Editing a nanobody against a Micrococcaceae helicase associated domain protein

The target is a helicase associated domain-containing protein from Micrococcaceae, and the sequence used here may be a single domain of it.

Target sequence: MTSWNISRHPEWDQLLLAGITVREIAELCHRGPATIHYHLRRREHYEPGFRAKHEAAVAARNKNRPSSIWRRQATELAAFHAEHKRLPRSTGDRAERSLHHWLAAQRKEFQSGQLPAAKIMLLQDVPDWHIDPRQRELDERWSDRFEALVQYVAENGQFPRYRTYTSAKEHSLGIWLHNQRQRRTEGKLAAWRRDALDHELAGWRSYS

Starting nanobody sequence: EVQLVESGGGLVQAGGSLRLSCVASGIISGLYSMAWYRQPPGNERDWVATIMPDGTLYADSVKGRFTVSRDNAKNTLYLQMNSLEPEDTATYYCWDYDLQIWGQGTLVTVSS

A model of the two together, with the target as the first chain:
């Protein structure tokens, strides 16, 4: 069960508000246009005025041309991806590390809504450029453990225990759940993770 | 990009000591709950010890001989192994409960 107030695709929302069209988002994200249209309809239903903001951003899409230095970096990134079929890592040689840090800066500007549409469109030849692959991997691993916890509670009628556990599975899930509780207490649990736990697992916050 | 790298394994005589290290690279936040496991030759991985922000847990077979600790400034997990026995011979792996990843392992051989 999901909260109707939480966007399923905050990355699409950012693209839409930057003035990137549904068709362009479909190409950029490797999805059908109908999927993006449906998302926009649902966003408008739960956030009236979202479509108008998108349309205004499309209409205001008159961006200054990116500098030659910036365009050279974008070309180097595209060449890197064409050769290696992956995004540059922080652990590579100097050239790869430079591309990694440059791309991270573009993502930061994109997440804050500061990356102009002209730059976004020049990055379109690089699949998933706007997604931090490390964060995506971490979120996927978290979601897998979350699903395992939900299944465990459904099957056993209780939360897994890490001190008095009866199986290796219970022990591992119990420690993981303990970590989520501690991160929440410290204010370090991401809001979407907290909301998922609250939604699916009544009582998960207890240290009992 | 996120990796755990174990080191410190080697050959040691029974009764000896070794200190294993596990360095976490590519993570932004500090270490939270992590574990040591070991895989004896021809066997499954067995849990050895877990360190949490608020405590430690040990398998009965290593209590009193092994100590898990960490240095959050260096993103490093340690396993101090004392009074080693031939049955402690195994490849030792570190494990991060949040990331759900293993290191590559470091071999410990205890000879009689």
């Amino acid at each position: 069960m999901t909260s109707w107030n939480i966007s399923r695709h905050p990355e699409w929302d950012q693209l839409l508000l930057a003035g990137i069209t549904v068709r362009e988002i479909a190409e950029l994200c490797h999805r059908g246009p109908a999927t993006i249209h449906y998302h926009l309809r649902r966003r408008e239903h739960y956030e009236p005025g979202f479509r108008a903001k998108h349309e205004a951003a499309v209409a205001a899409r008159n961006k200054n041309r990116p500098s030659s230095i910036w365009r050279r970096q974008a070309t180097e990134l595209a060449a890197f991806h064409a050769e290696h079929k992956r995004l540059p890592r922080s652990t590579g040689d100097r050239a790869e590390r430079s591309l990694h840090h440059w791309l991270a800066a573009q993502r930061k500007e994109f997440q804050s809504g500061q990356l102009p549409a002209a730059k976004i469109m020049l990055l379109q030849d690089v699949p998933d450029w706007h997604i931090d692959p490390r964060q995506r991997e971490l979120d996927e691993r978290w979601s897998d453990r979350f699903e395992a916890l939900v299944q465990y509670v459904a099957e056993n009628g209780q939360f897994p225990r890490y001190r008095t556990y009866t199986s290796a599975k219970e022990h591992s899930l119990g420690i993981w759940l303990h970590n989520q509780r501690q991160r929440r207490t410290e204010g370090k649990l991401a809001a979407w993770r907290r909301d998922a736990l609250d939604h699916e697992l009544a009582g998960w916050r207890s240290y009992s | 990009e996120v990796q755990l790298v174990e080191s410190g394994g080697g050959l040691v005589q029974a009764g000896g000591s070794l200190r294993l290290s596990c360095v976490a690279s590519g993570i932004i936040s500090g270490l939270y709950s992590m574990a040591w496991y070991r895989q004896p030759p021809g066997n499954e991985r067995d849990w050895v010890a877990t360190i949490m922000p608020d405590g430690t847990l040990y398998a009965d077979s290593v209590k009193g001989r092994f100590t898990v600790s960490r240095d959050n400034a260096k993103n490093t997990l340690y396993l101090q192994m004392n009074s080693l026995e031939p049955e402690d011979t195994a490849t030792y792996y570190c494990w991060d409960y949040d990331l759900q990843i293993w290191g590559q392992g470091t071999l410990v051989t205890v000879s009689s």

The site is mostly helical, taking in the target's surface from Arg134 to Arg145 and from His171 to Glu186, along with a loop bearing Tyr162, Arg163 and Tyr165. Residues are numbered sequentially along each chain, with no antibody scheme. However plausible they look, all structures and binding effects here are computed, and none is measured. Each trial edits the baseline, meaning the best binder so far.

Should the Pro53Lys variant bind the target worse than the starting design? No, it is predicted to bind better. In the binder's CDR2, proline only grazes target Gln182, whereas lysine forms a salt bridge with target Glu186. Reaching that acid with a long, positive side chain probably explains the gain, and Lys53 joins the baseline.

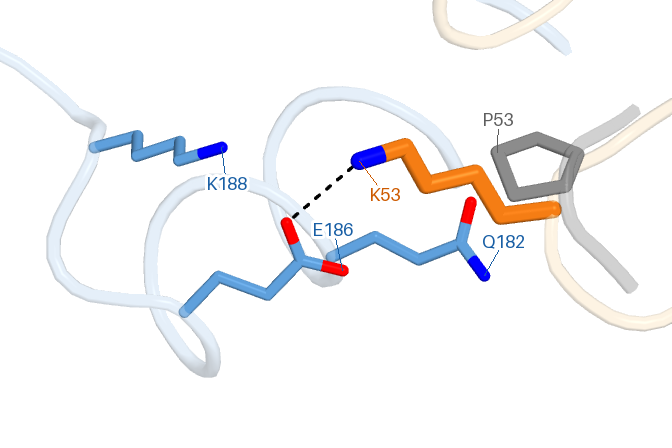
Pro53Lys, with the old side chain in gray, the new one in orange, and target Gln182, Glu186 and Lys188 in blue. Here and below, any dashes link polar atoms that lie close in one sampled model; some don't hold up in repeat predictions, and the text doesn't count them.

Can Tyr97Phe be regarded as beneficial for engaging the target? No, it is predicted to be inconsequential. The CDR3 tyrosine rests against target Ile175, and phenylalanine keeps that contact while adding target Ser172. The ring seems to matter more than its hydroxyl, and the baseline keeps tyrosine.

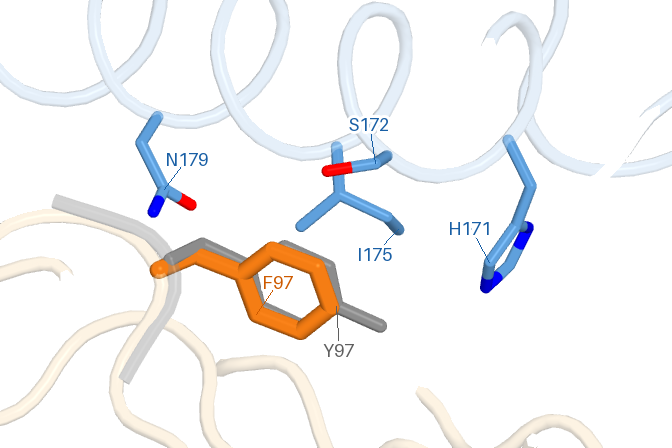
Tyr97Phe beside target His171, Ser172, Ile175 and Asn179.

What verdict does Tyr32Lys earn? Very unfavourable, as predicted binding falls sharply. This CDR1 tyrosine lies across target Asn179, Gln182, Arg183 and Glu186, and hydrogen bonds to Glu186. With lysine, the binder has no reliable placement. A flexible chain presumably cannot replace the broad ring, even with a charge complementary to the nearby acid.

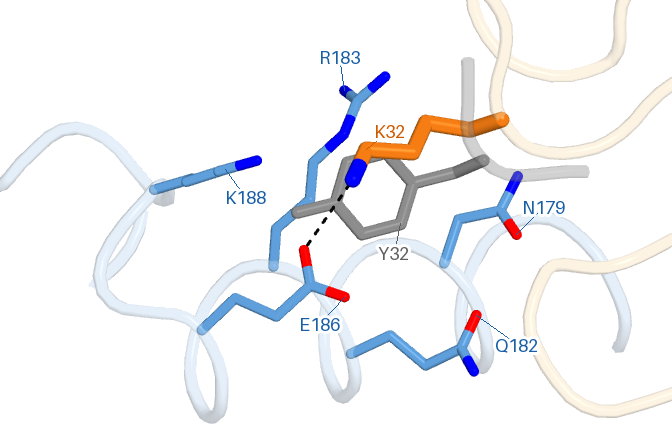
Tyr32Lys with target Asn179, Gln182, Arg183 and Glu186.

Is Tyr32His harmful or helpful to the complex? Harmful, according to the prediction. Histidine touches and hydrogen bonds to target Arg183 and Glu186, but gives up tyrosine's packing against target Asn179 and Gln182. Binder Ser33 also loses its hydrogen bond to target Asn179. The smaller ring may cover too little of the helix to keep its neighbours seated.

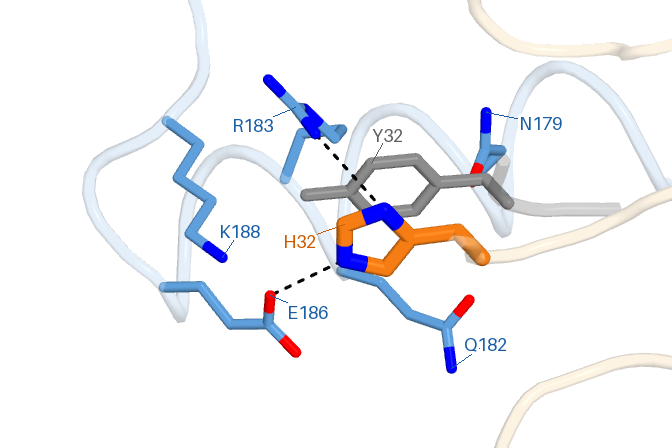
Tyr32His with target Asn179, Gln182, Arg183 and Glu186.

Does Asp54Gly strengthen the binder's hold? No, modelled binding gets much weaker. The CDR2 aspartate hydrogen bonds to target His178, and the glycine variant yields no dependable complex to inspect. Losing that bond, and perhaps loosening the loop, could account for the drop.

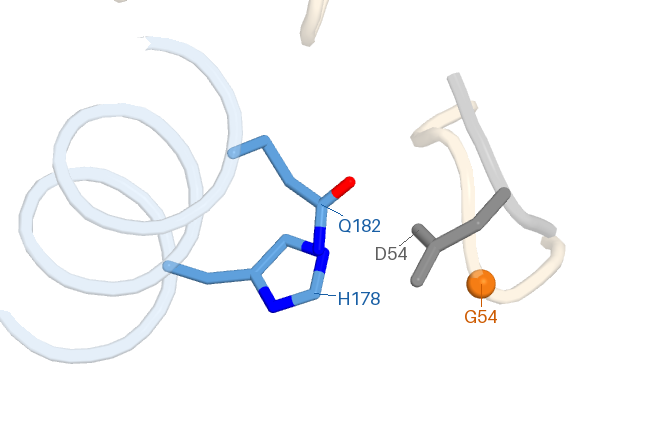
Asp54Gly near target His178 and Gln182.

If the baseline acquires Asp54Met, which way does binding move? Steeply downward, by prediction. Methionine offers bulk but is a poor substitute for aspartate as a hydrogen bond partner of target His178, and again no convincing arrangement emerges. Together with glycine, this suggests that the position needs its polar group.

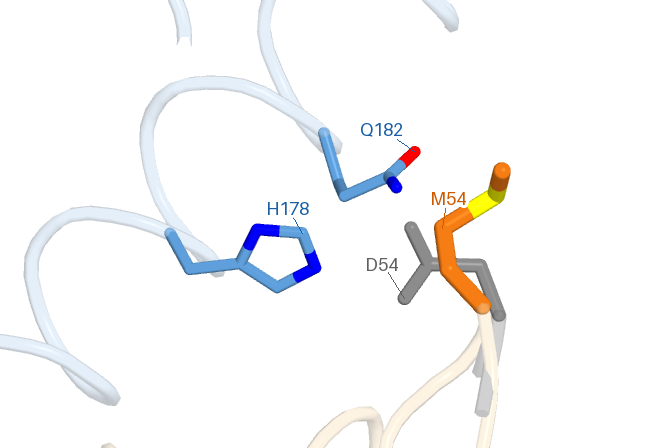
Asp54Met near target His178 and Gln182.

Should the Lys53Asp variant bind worse than the baseline? Yes, it is expected to bind far worse. The salt bridge to target Glu186 disappears, and the binder sits differently, with its new aspartate against target Leu138. Repulsion between the two acids plausibly disfavours the original placement, so Lys53 stays.

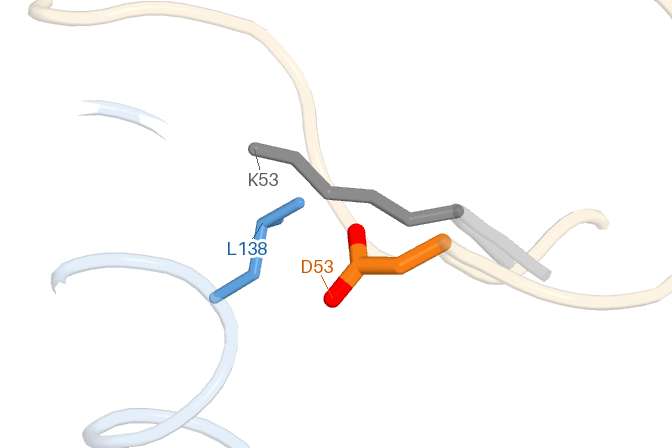
Lys53Asp near target Leu138, with the old binder laid onto the new pose.

Can Ser33Asn be counted as beneficial? No, it is computed to be highly detrimental. The small CDR1 serine hydrogen bonds to target Asn179, while the asparagine variant cannot be placed with confidence. Asparagine can also form hydrogen bonds, so the trouble may be the size or geometry of its amide.

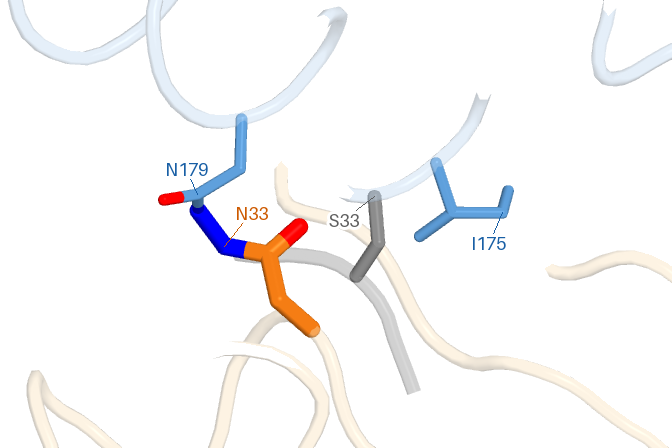
Ser33Asn beside target Ile175 and Asn179.

What is the verdict on Asp98Asn? Strongly unfavourable, with predicted binding far lower. This CDR3 aspartate hydrogen bonds to target Asn179 and Gln180 and forms a salt bridge with target Arg183. Asparagine merely brushes Asn179 and Arg183. Since the two side chains are nearly the same shape, the missing negative charge is the likely cause.

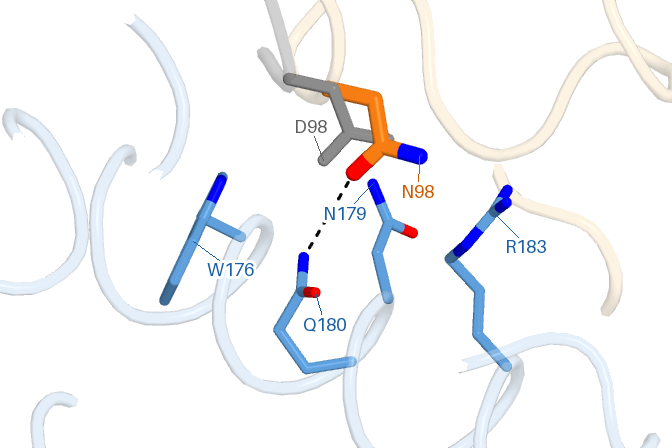
Asp98Asn among target Trp176, Asn179, Gln180 and Arg183.

Is Leu57Gln harmful or helpful to the complex? Helpful, as modelled. The CDR2 leucine simply leans on target Tyr162, whereas glutamine hydrogen bonds to that residue's backbone and to target His171. Its amide appears to satisfy polar groups on both loop and helix that a hydrocarbon cannot. Gln57 is carried forward with Lys53.

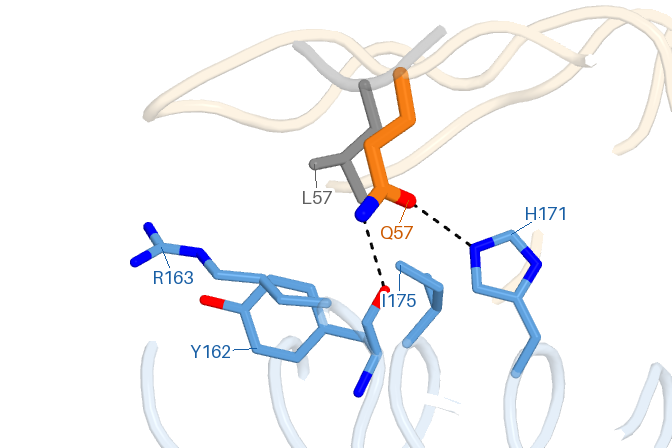
Leu57Gln with target Tyr162, Arg163, His171 and Ile175.

Does Asp98Asn strengthen the hold of this updated baseline? No, predicted binding gets weaker. Asparagine still lies against target Arg183, but the salt bridge is gone, as are the hydrogen bond to target Gln180 and the packing with target Asn179. Charge again seems important, though the contacts do not clearly explain the smaller penalty.

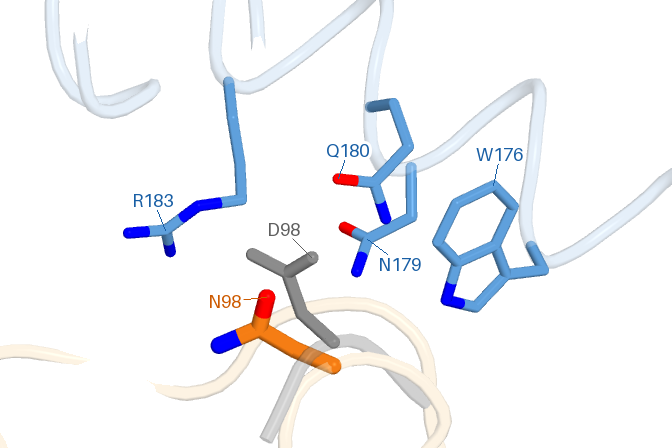
Asp98Asn with target Trp176, Asn179, Gln180 and Arg183.

Were the baseline to acquire Tyr32Glu, where would binding go? Downward, the prediction says. Glutamate only skims target Asn179 and Arg183, losing tyrosine's broad packing and its hydrogen bond to target Glu186, which may repel it. Other contacts shift, and a new salt bridge from binder Glu1 to target Arg89 evidently does not compensate. As with lysine and histidine, the large ring seems to be missed.

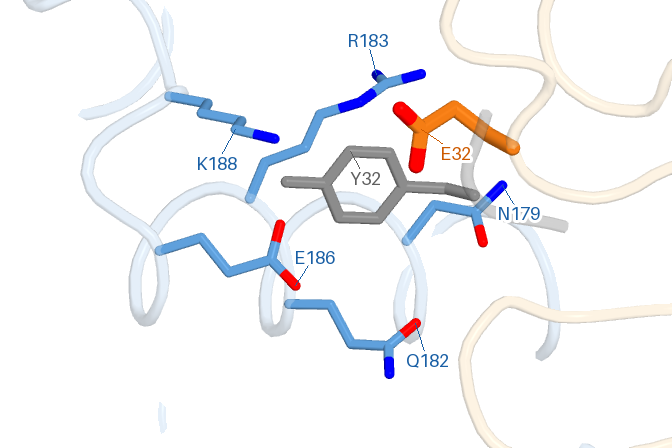
Tyr32Glu with target Asn179, Gln182, Arg183 and Glu186.

With Gln57 in place, should the Asp54Gly variant bind worse than the baseline? Yes, it is predicted to be worse. Aspartate here hydrogen bonds to both target His178 and Gln182, while glycine makes no lasting contact. The backbone of binder Lys53 picks up a bond to target His178, which may soften the loss.

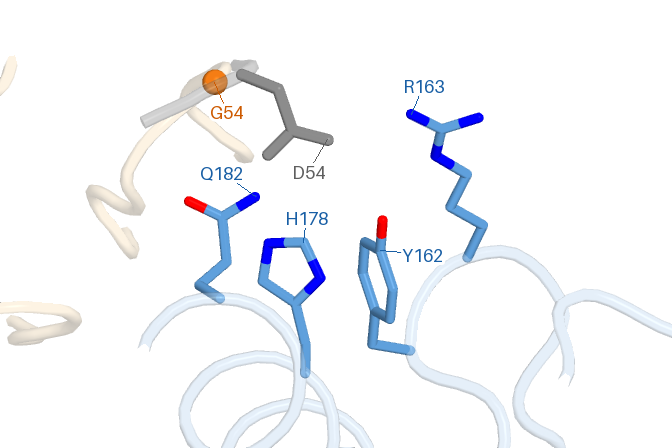
Asp54Gly with target Tyr162, Arg163, His178 and Gln182.

Can Thr50Met be regarded as beneficial? No, its computed effect is detrimental. The CDR2 threonine lightly touches target His171 and Ile175. Methionine settles against Ile175, but binder Met52 loses its own contact there, and binder Asp54 loses its bond to target Gln182. The longer chain probably crowds its neighbours.

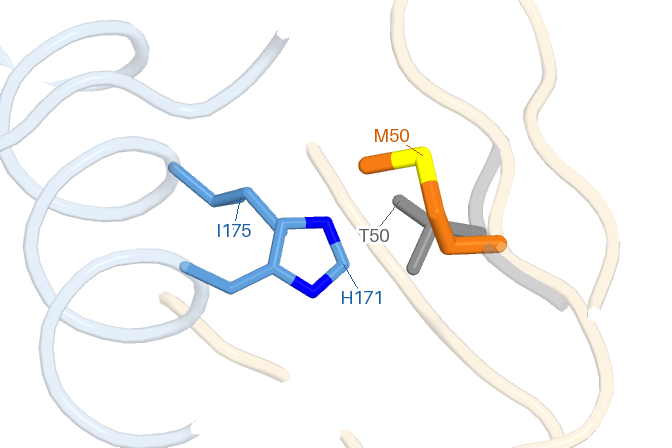
Thr50Met beside target His171 and Ile175.

What verdict does Ser33Thr receive? Favourable, as predicted binding goes up. Threonine keeps serine's hydrogen bond to target Asn179 and adds packing against it. Binder Tyr32 gains a bond to the backbone of target Gln182 and binder Tyr97 reaches target Trp176, although binder Asp98 loses its bond to target Gln180. The extra methyl seems to fill a small space while preserving the hydroxyl's role. Thr33 enters the baseline.

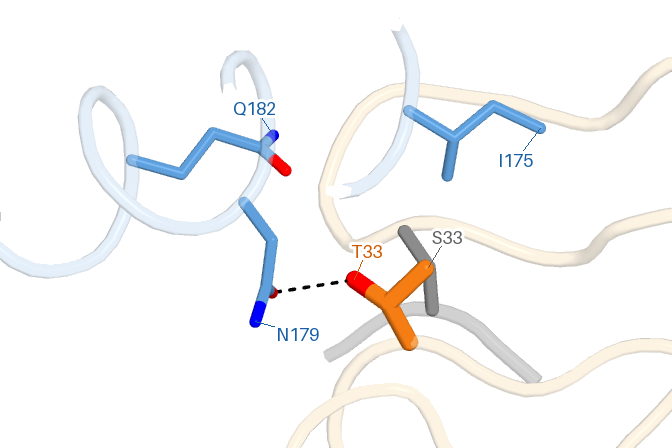
Ser33Thr with target Ile175, Asn179 and Gln182.

Is Ser29Phe harmful or helpful? Neither, as the prediction is roughly neutral. This CDR1 serine has no consistent partner, and phenylalanine only just reaches target Arg183. Binder Tyr32 gains contact with target Lys188 but loses its packing with target Asn179 and its bond to the Gln182 backbone. These shifts may cancel, and serine stays.

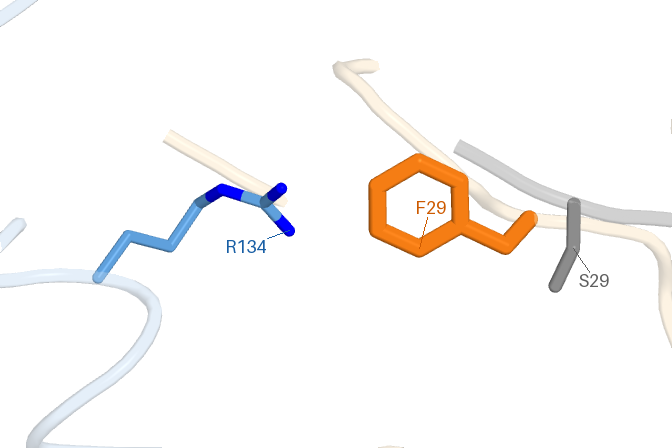
Ser29Phe shown with target Arg134.

Does Thr33Pro strengthen the binder's grip? No, binding is expected to weaken. Proline nestles against target Ile175 and Asn179 but cannot make threonine's hydrogen bond, and neighbouring binder Tyr32 loses part of its hold on the helix. Taken with the other variants here, this points to a need for a small side chain with a hydroxyl.

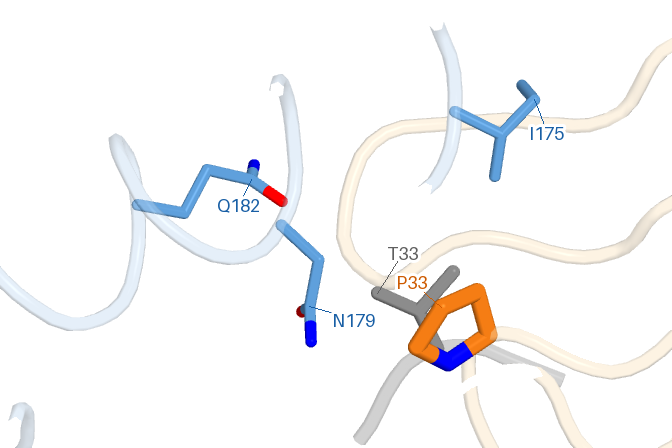
Thr33Pro with target Ile175, Asn179 and Gln182.

If the baseline takes on Ile28Leu, which way does binding move? Probably nowhere, since the prediction stays flat. The CDR1 isoleucine sits against target Arg134, while leucine keeps no stable contact. That packing apparently contributes little, and the baseline is unchanged.

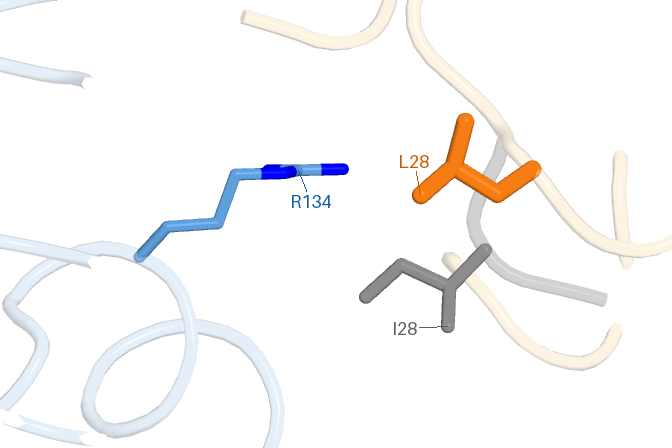
Ile28Leu shown with target Arg134.

The best design overall is Ser33Thr + Pro53Lys + Leu57Gln. It is predicted to bind far better than the start, with moderate confidence in the modelled interface.

Final sequence: EVQLVESGGGLVQAGGSLRLSCVASGIISGLYTMAWYRQPPGNERDWVATIMKDGTQYADSVKGRFTVSRDNAKNTLYLQMNSLEPEDTATYYCWDYDLQIWGQGTLVTVSS

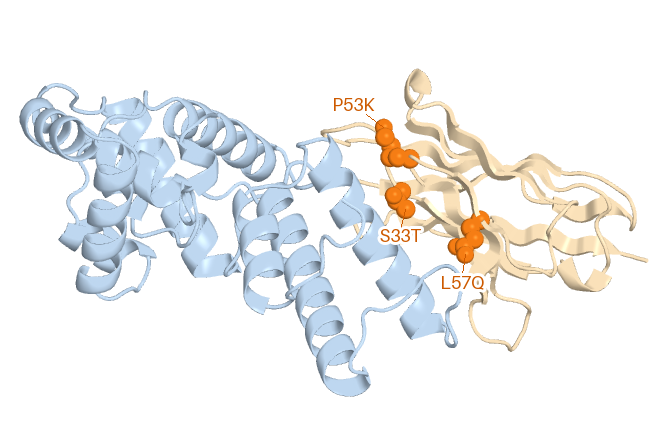
The whole final complex, with the target in pale blue, the binder in pale orange, and the side chains changed by Ser33Thr + Pro53Lys + Leu57Gln as orange spheres.

What does this target want from a binder? The predictions favour closely matched chemistry along the target's surface from His171 to Glu186. They prefer tyrosine at binder position 32 to span the helix, and a small hydroxyl side chain at 33, best of all threonine, for target Asn179. They keep aspartate at binder position 54 for target His178 and Gln182, and at 98 for target Arg183. Glutamine at binder position 57 links target Tyr162 and His171, while either aromatic ring tried at 97 covers target Ile175. Lysine is favoured at binder position 53, although its salt bridge to target Glu186 is not among the final model's contacts.

On the binder, the predictions argue against replacing Tyr32, removing the acid at 54 or 98, introducing one at 53, putting asparagine or proline at 33, or lengthening 50 to methionine. The edits tried at 28 and 29 make little predicted difference.